# Side-chain requirements of a nanobody against a Campylobacterales peptidase-associated protein

The surface covered by this nanobody is mostly β-strand, with aromatic and small side chains bordered by loops bearing charged residues. It belongs to a peptidase C-terminal archaeal/bacterial domain-containing protein from a Campylobacterales bacterium, and the sequence used may represent a single domain. All structures and binding outcomes described here come from computation, not measurement.

Target sequence: MRNLKQAGYNYMSTRGTLLKRGHYKTFKVFFYKGNSYAIFGTGDKSVKDLDVQVYDKDWNVVAEDYANSGPIYAVQVSPEQTGVFYVRTSMYDGKGYFFQTIGWK

Starting nanobody: EVQLVESGGGLVQTGGSLRLSCTASGSGFGILFGGWYRQVPGTQYELVAGIFLGVLILYEDSVKGRFTISRDNAKNTLYLQMNSLKPEDTGMYYCAGVFGSTLKASWGQGTQVTVSS

Modelled complex:
Amino acid sequence: MRNLKQAGYNYMSTRGTLLKRGHYKTFKVFFYKGNSYAIFGTGDKSVKDLDVQVYDKDWNVVAEDYANSGPIYAVQVSPEQTGVFYVRTSMYDGKGYFFQTIGWK
Amino acid sequence: EVQLVESGGGLVQTGGSLRLSCTASGSGFGILFGGWYRQVPGTQYELVAGIFLGVLILYEDSVKGRFTISRDNAKNTLYLQMNSLKPEDTGMYYCAGVFGSTLKASWGQGTQVTVSS
Repeated sequence: MRNLKQAGYNYMSTRGTLLKRGHYKTFKVFFYKGNSYAIFGTGDKSVKDLDVQVYDKDWNVVAEDYANSGPIYAVQVSPEQTGVFYVRTSMYDGKGYFFQTIGWK
Repeated sequence: EVQLVESGGGLVQTGGSLRLSCTASGSGFGILFGGWYRQVPGTQYELVAGIFLGVLILYEDSVKGRFTISRDNAKNTLYLQMNSLKPEDTGMYYCAGVFGSTLKASWGQGTQVTVSS
């Protein structure tokens, strides 16, 4: 796991999913207060514009990507409380398979 | 702010090889994500190859077995070794990355790869 320490982050998870334009997939994750989580990803050549948002347990948006509309997404969240969060990925344009990696520090 | 500088593009005949390099400047941080994208005339950006935190390497199907992505963490450099090149590989190749210092996508300005018949 030596590569997981690059840029100071520890590996948490990688997930992939298939989406059509206008659809979204939400992953339930457990985050700990005191950690900073990076959520980043990209897709195959058919994926043109993905949006990523992170919600707390009450479905308030606590982070969303500021990347340009394009195939690469990155967002950071520093949870105010330990507990359940939701990572929602939406296919704004395109379709296809994408990978999403979460790291923490 | 991280800046990416690509090099290694050029004109090559079918069956030839090129090695692209992309060096990140500004920070001594490693790369959370590093990838090569290409834009074939008349198309959008397409992921050619990517490395996620050293855990997952992805290749576009048409380049599997011919292209190899790698990185040198000490030099903050991402490489794309392109072998057995075909005219269909012609395009502008861009390096892109997500860095721990910014957590934003950074893009290079691109390097042209032209494969003649």

Numbering is sequential along each chain and follows no antibody convention. At the outset, binder L32, F33 and F52 surround target F40, while binder L103 rests on target A38 and Q76. The framework also takes part: its Y37 hydrogen-bonds to target T42, and its E60 forms a salt bridge with target K45. Each design is built on, and compared with, the best sequence so far, called the template.

## The CDR loops across the target's strands

In essence, G30I+L58M pushes predicted binding downward. In the template, binder G30 only grazes target Q6 and A7, and binder L58 lies against target F99. The variant cannot be placed reliably on the target, so contacts do not reveal which substitution is responsible.

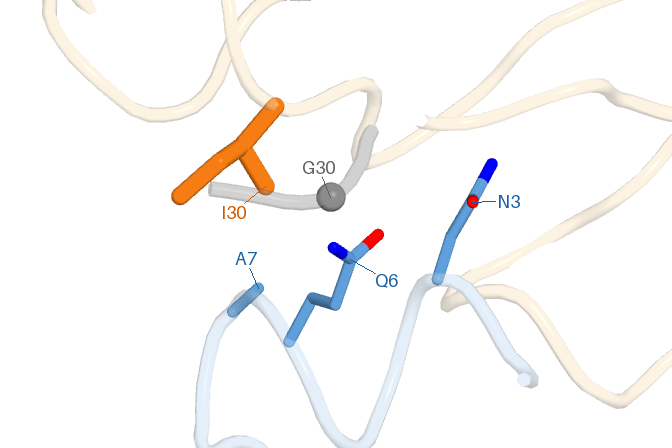
G30I near target N3, Q6 and A7, with the old side chain gray, the new one orange and target residues blue. Throughout, dashed lines are the polar contacts of just the one model drawn; a bond that most other predictions lack is treated as absent in the text.

By the model's reckoning, F52L+V98P is a far weaker binder than the template. Binder F52 covers target F40, G41, T42 and F99, while V98 of CDR3 brushes target I72 and A74. Leucine offers less surface and proline may distort the loop, but no dependable structure emerges to support either explanation.

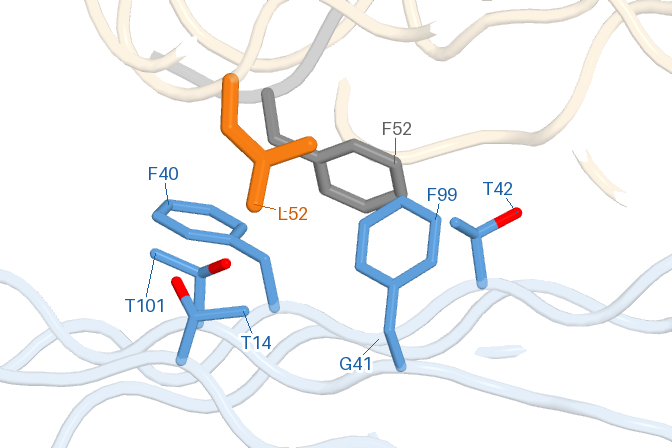
F52L among target T14, F40, G41, T42, F99 and T101.

In the L103I design, the modelled interaction is strengthened. This CDR3 residue keeps its contacts with target A38 and Q76 and adds Y9, A74 and V75. Since leucine and isoleucine are isomers, the gain presumably reflects a shape better matched to this largely nonpolar patch. The design becomes the template.

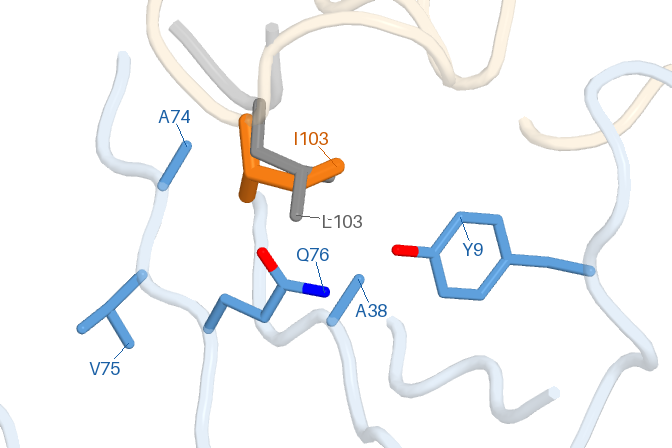
L103I against target Y9, A38, A74, V75 and Q76.

Carrying L53K+G100A, the nanobody is predicted to bind less readily. Binder A100 gains packing against target Y9, but K53 in CDR2 retains only target Y11, giving up the leucine's contacts with F40 and T101. A charge is probably unwelcome on this aromatic surface, although the two effects are not separated.

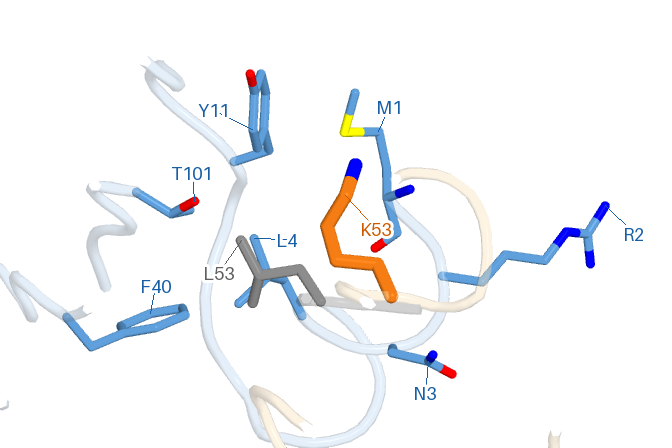
L53K with target L4, Y11, F40 and T101.

Computed engagement of the target intensifies with L53F+L58R. Binder F53 keeps target Y11, F40 and T101 and extends to Q6, Y9, N10 and G103, while binder R58 lies on target F99 as the leucine does. Target Q6 also gains packing from binder L32 and a hydrogen bond from binder R71. The ring's broader coverage is a plausible cause, but credit belongs to the pair, and both enter the template.

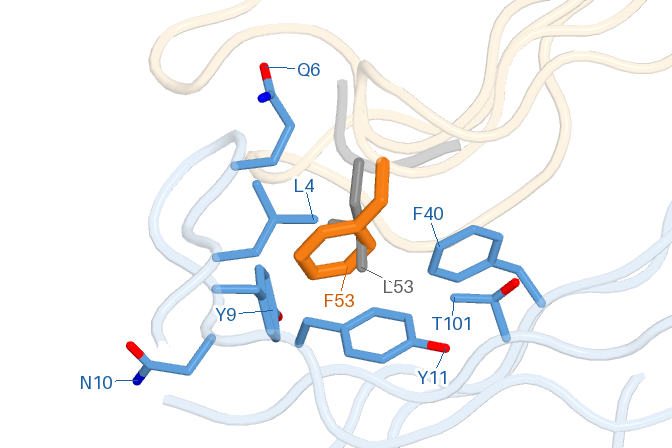
L53F with target L4, Q6, Y9, N10, Y11, F40 and T101.

The F53M design is expected to bind about as well as the template. Methionine reaches all of the ring's partners except target N10, and binder V55 picks up target Y11. A long nonpolar side chain can apparently stand in for an aromatic one here. The template keeps F53.

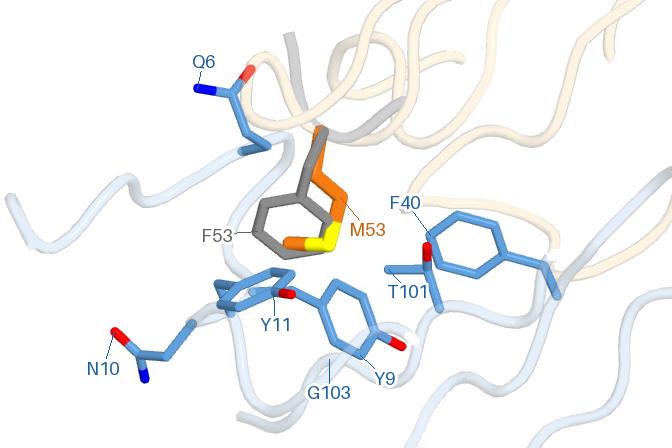
F53M beside target Q6, Y9, N10, Y11, F40, T101 and G103.

## The surface around target Y9, F40 and A74

Taken together, G30L+I103T drives predicted binding sharply downward. Binder L30 finds no lasting partner, and T103 gives up target Y9, A38 and Q76 while making a backbone hydrogen bond to target N68. The nanobody shifts, parting its L32 from target Q6 and A7 and its F33 from target T42. Either added bulk in CDR1 or a smaller, polar residue in CDR3 could underlie the movement.

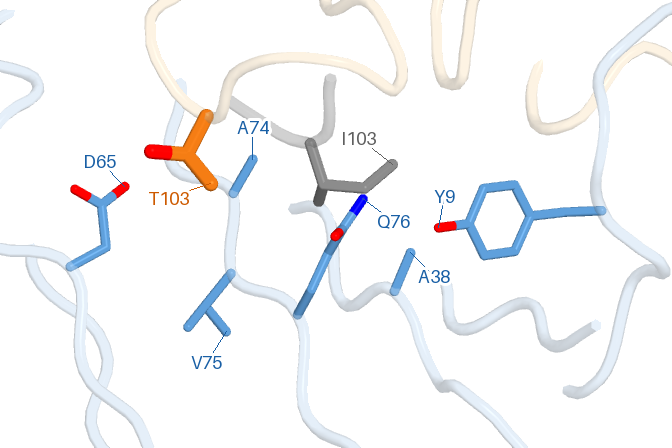
I103T near target Y9, A38, D65, A74, V75 and Q76.

The model rates I31L+G100A a stronger binder than the template. Both binder positions previously only skim the target. Now the L31 backbone hydrogen-bonds to target Q6 and the A100 methyl meets target Y9, although binder L32 loses target A7. Both substitutions are carried forward, and the result suggests that lysine was the liability in L53K+G100A.

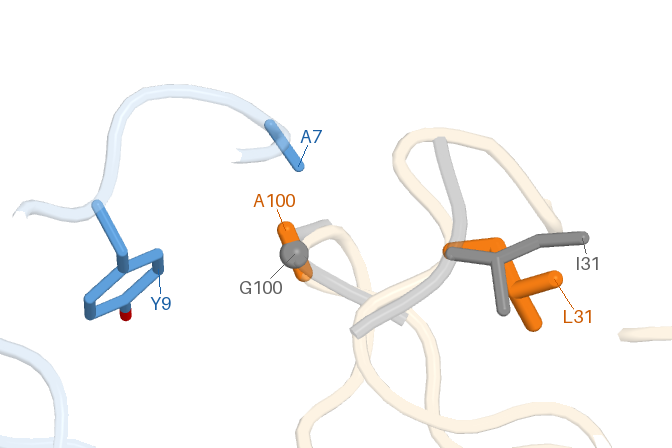
G100A and I31L with target A7 and Y9.

With F33Y+F52M, the predicted interaction becomes stronger. Binder Y33 preserves the packing on target F40, T42 and I72, while M52 trades target T42 and F99 for F40, G41 and T101. In the binder framework, Q44 gains a hydrogen bond to target D93, the Y45 backbone gains one to target K48, and L47 meets target D44. Flexible methionine may let the framework settle closer, though the tyrosine could also contribute. This design becomes the template.

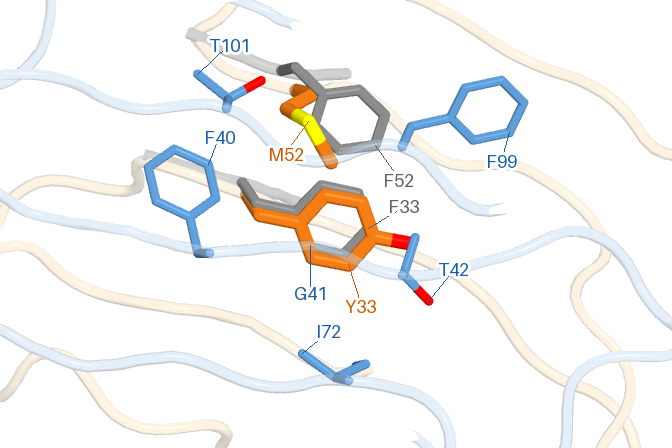
F52M and F33Y over target F40, G41, T42, I72, F99 and T101.

Given V98G alone, the nanobody is expected to bind far less readily. In the current template, binder V98 sits against target F40 and A74, whereas the glycine variant has no reliable bound arrangement. Removing the side chain probably leaves a hydrophobic cavity and may also loosen CDR3.

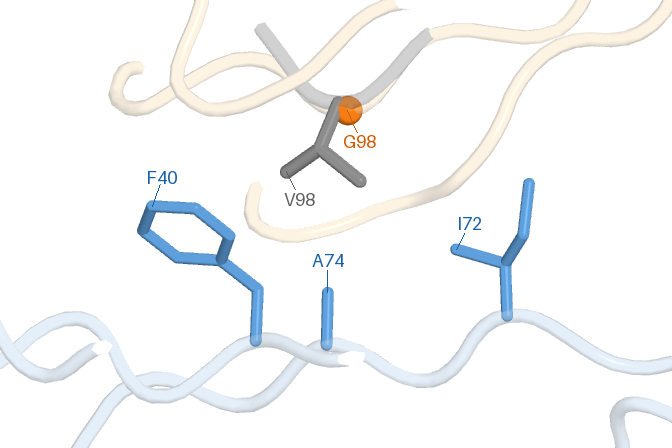
V98G laid onto the template's pose, beside target F40, I72 and A74.

## The target's N-terminal segment

Modelled engagement wanes steeply with F53Y+G54R. Binder F53 spans target L4, K5, Q6, Y9, N10, Y11, F40 and T101, but tyrosine reaches only M1, L4 and Y11. Binder R54 also lies against target M1, and the framework hydrogen bonds to target D93 and K48 disappear. The hydroxyl, the bulky arginine or both seem to draw CDR2 off its patch.

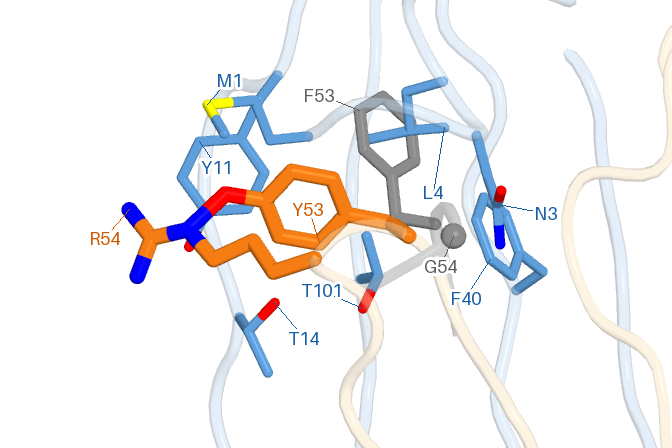
F53Y and G54R near target M1, N3, L4, Y11, T14, F40 and T101.

The F29S+F53L design is predicted to bind much worse. Binder position 29 has no persistent target contact with either side chain, while L53 retreats to target Y11, F40 and T101. This restores the narrow footprint seen before L53F and suggests that leucine is too small, although losing F29 could separately unsettle CDR1.

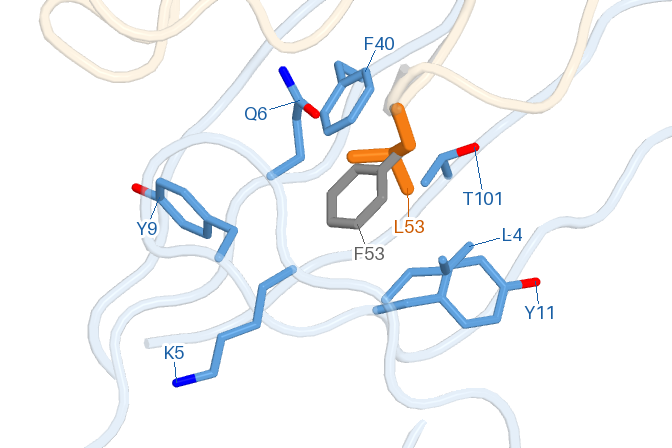
F53L with target L4, K5, Q6, Y9, Y11, F40 and T101.

On its own, L32Y sends computed binding far downward. The tyrosine keeps target A7, Y9 and F40 but loses Q6. Elsewhere, binder L47, M52 and F53 lose target D44, T101 and K5, respectively. The larger, more polar ring probably fits poorly in a space suited to leucine, disturbing the packing well beyond CDR1.

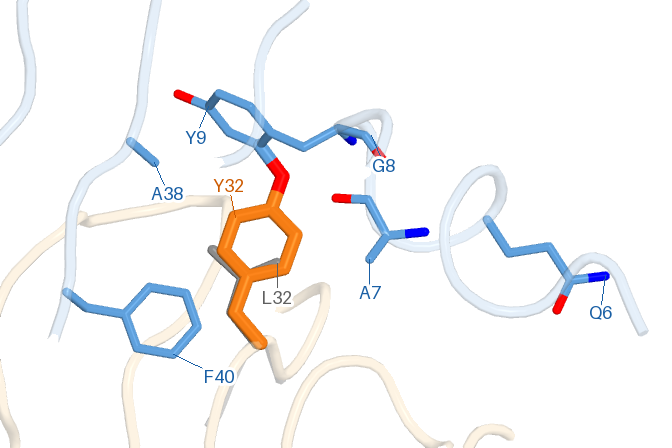
L32Y among target Q6, A7, G8, Y9, A38 and F40.

According to the model, F53Y+G54S is a much weaker binder than the template. Binder Y53 keeps all the phenylalanine's partners except target N10, and S54 adds a hydrogen bond to target Q6, so local contacts explain little. Farther away, the framework bonds to target D93 and K48 are lost. Burying a hydroxyl or replacing a flexible glycine may be costly, but both Y53 designs also alter G54, leaving the cause unresolved.

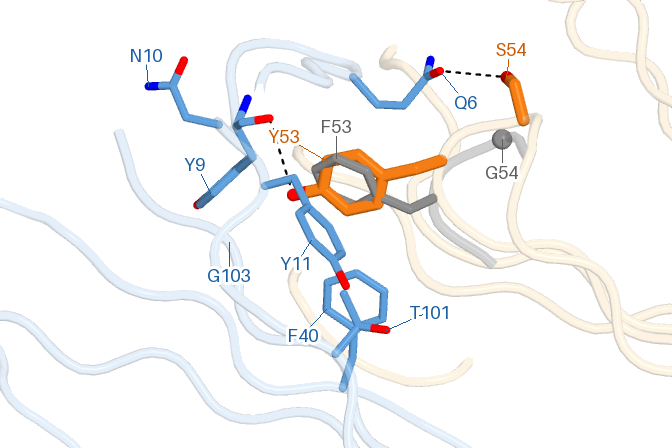
F53Y and G54S beside target Q6, Y9, N10, Y11, F40, T101 and G103.

## The flanks of CDR2 and CDR3

In the G30D+R58G design, the predicted interaction is weakened. Binder D30, like the glycine, hardly reaches target A7. Binder G58 lets go of target F99, which neighbouring I57 takes up, and the framework bonds to target D93 and K48 vanish. A long side chain at position 58 may help seat the nanobody, though the new charge at position 30 could also be at fault.

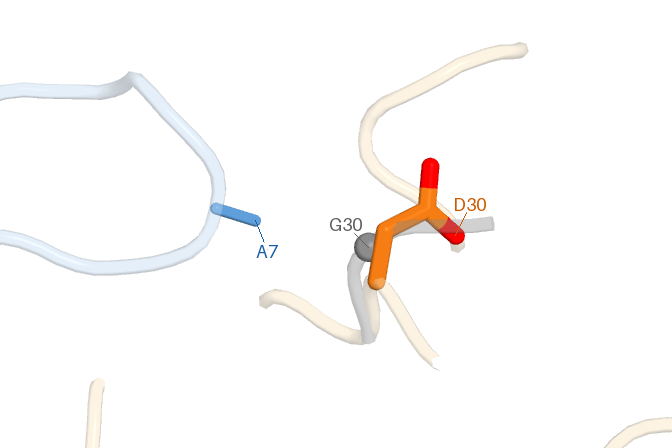
G30D next to target A7.

Bearing L56F+I103T, the nanobody binds less readily in the model. Binder position 56 moves from target M1 and T14 to L4 and Y11, while T103 loses target Y9 and A74 and gains A38. Both T103 designs thus forfeit target Y9, consistent with a preference for isoleucine, although neither isolates the substitution.

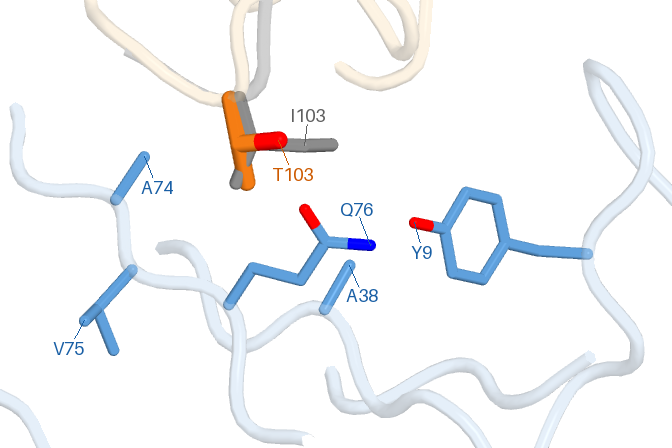
I103T against target Y9, A38, A74, V75 and Q76.

Predicted engagement falls away sharply with F53L+R58A. Neither new side chain holds a stable contact, so the broad footprint of binder F53 and the packing of R58 on target F99 both disappear. Binder L56 moves onto target F99, but the framework bonds to target D93 and K48 are lost. Shortening both residues probably leaves CDR2 with too little support.

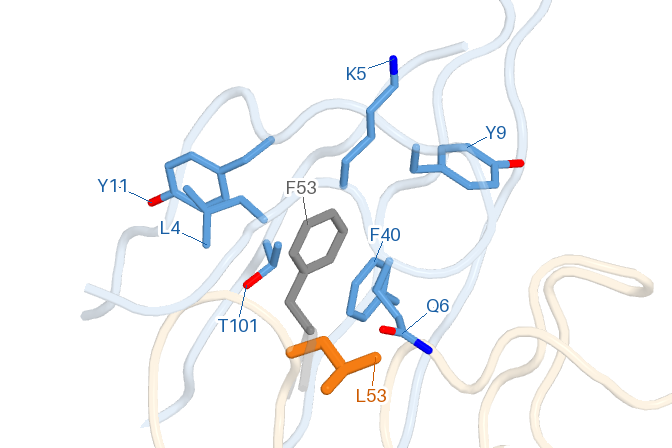
F53L facing target L4, K5, Q6, Y9, Y11, F40 and T101.

The V55P+A100M design is expected to bind far worse. Binder position 55 stays marginal to the interface, while M100 adds target A7 and G8 to the alanine's contact with Y9. However, binder L32 loses target Q6, and the same framework bonds break. Methionine may prop the surfaces apart, or proline may reshape CDR2.

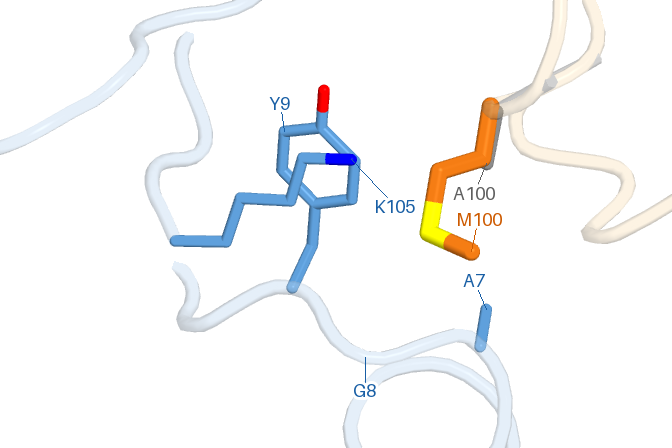
A100M near target A7, G8, Y9 and K105.

Overall, A96L+K104H pushes modelled binding steeply downward. Binder L96 presses on target I72, which the alanine only brushes, while framework Y37 and W107 both lose that residue. Binder H104 remains peripheral, near target N68 and A74. The leucine may be displacing established aromatic packing, though an effect of the histidine cannot be excluded.

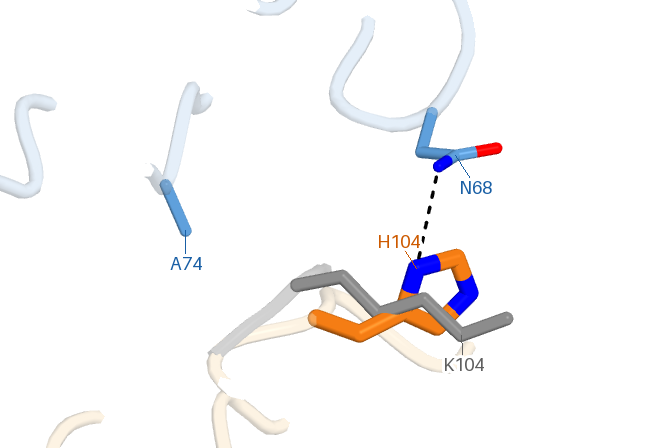
K104H beside target N68 and A74.

## The interface as a whole

The best design is the template obtained with F33Y+F52M. It carries I31L+F33Y+F52M+L53F+L58R+G100A+L103I, has a confidently modelled interface and is predicted to bind far better than the starting nanobody.

Final sequence: EVQLVESGGGLVQTGGSLRLSCTASGSGFGLLYGGWYRQVPGTQYELVAGIMFGVLIRYEDSVKGRFTISRDNAKNTLYLQMNSLKPEDTGMYYCAGVFASTIKASWGQGTQVTVSS

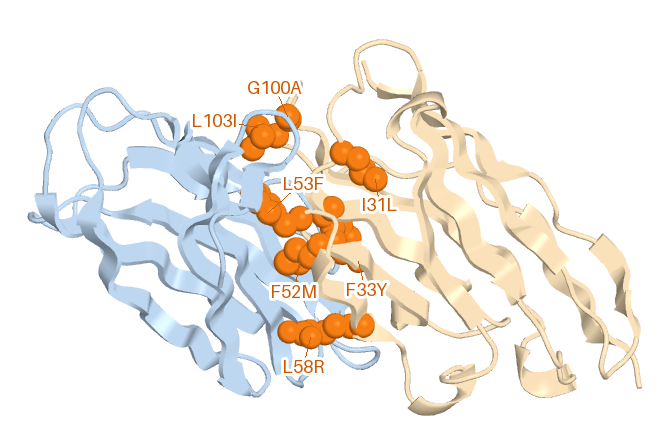
The whole final complex, with the target pale blue, the binder pale orange and side chains that differ from the start as orange spheres.

The predictions favor closely fitted hydrophobic coverage of the strands around target Y9, Y11, F40 and A74. Single substitutions give the clearest guidance for the binder: leucine over tyrosine at 32, valine over glycine at 98, isoleucine over leucine at 103, and either phenylalanine or methionine at 53. Binder L31 with A100, Y33 with M52, and R58 with F53 are supported as pairs.

The predictions also favor an undisturbed framework contact, with binder Y37 and W107 on target P71 and I72, and binder Q44, Y45 and E60 making polar links to target D93, K48 and K45, respectively. On the less certain evidence of paired substitutions, they disfavor smaller or polar residues at binder positions 53 and 103, replacement of G30 or G54, truncation of R58, proline at 55 or 98, and bulk at 96 or 100. Against this target, a new local contact is seldom predicted to help when it comes at the expense of the framework's hold.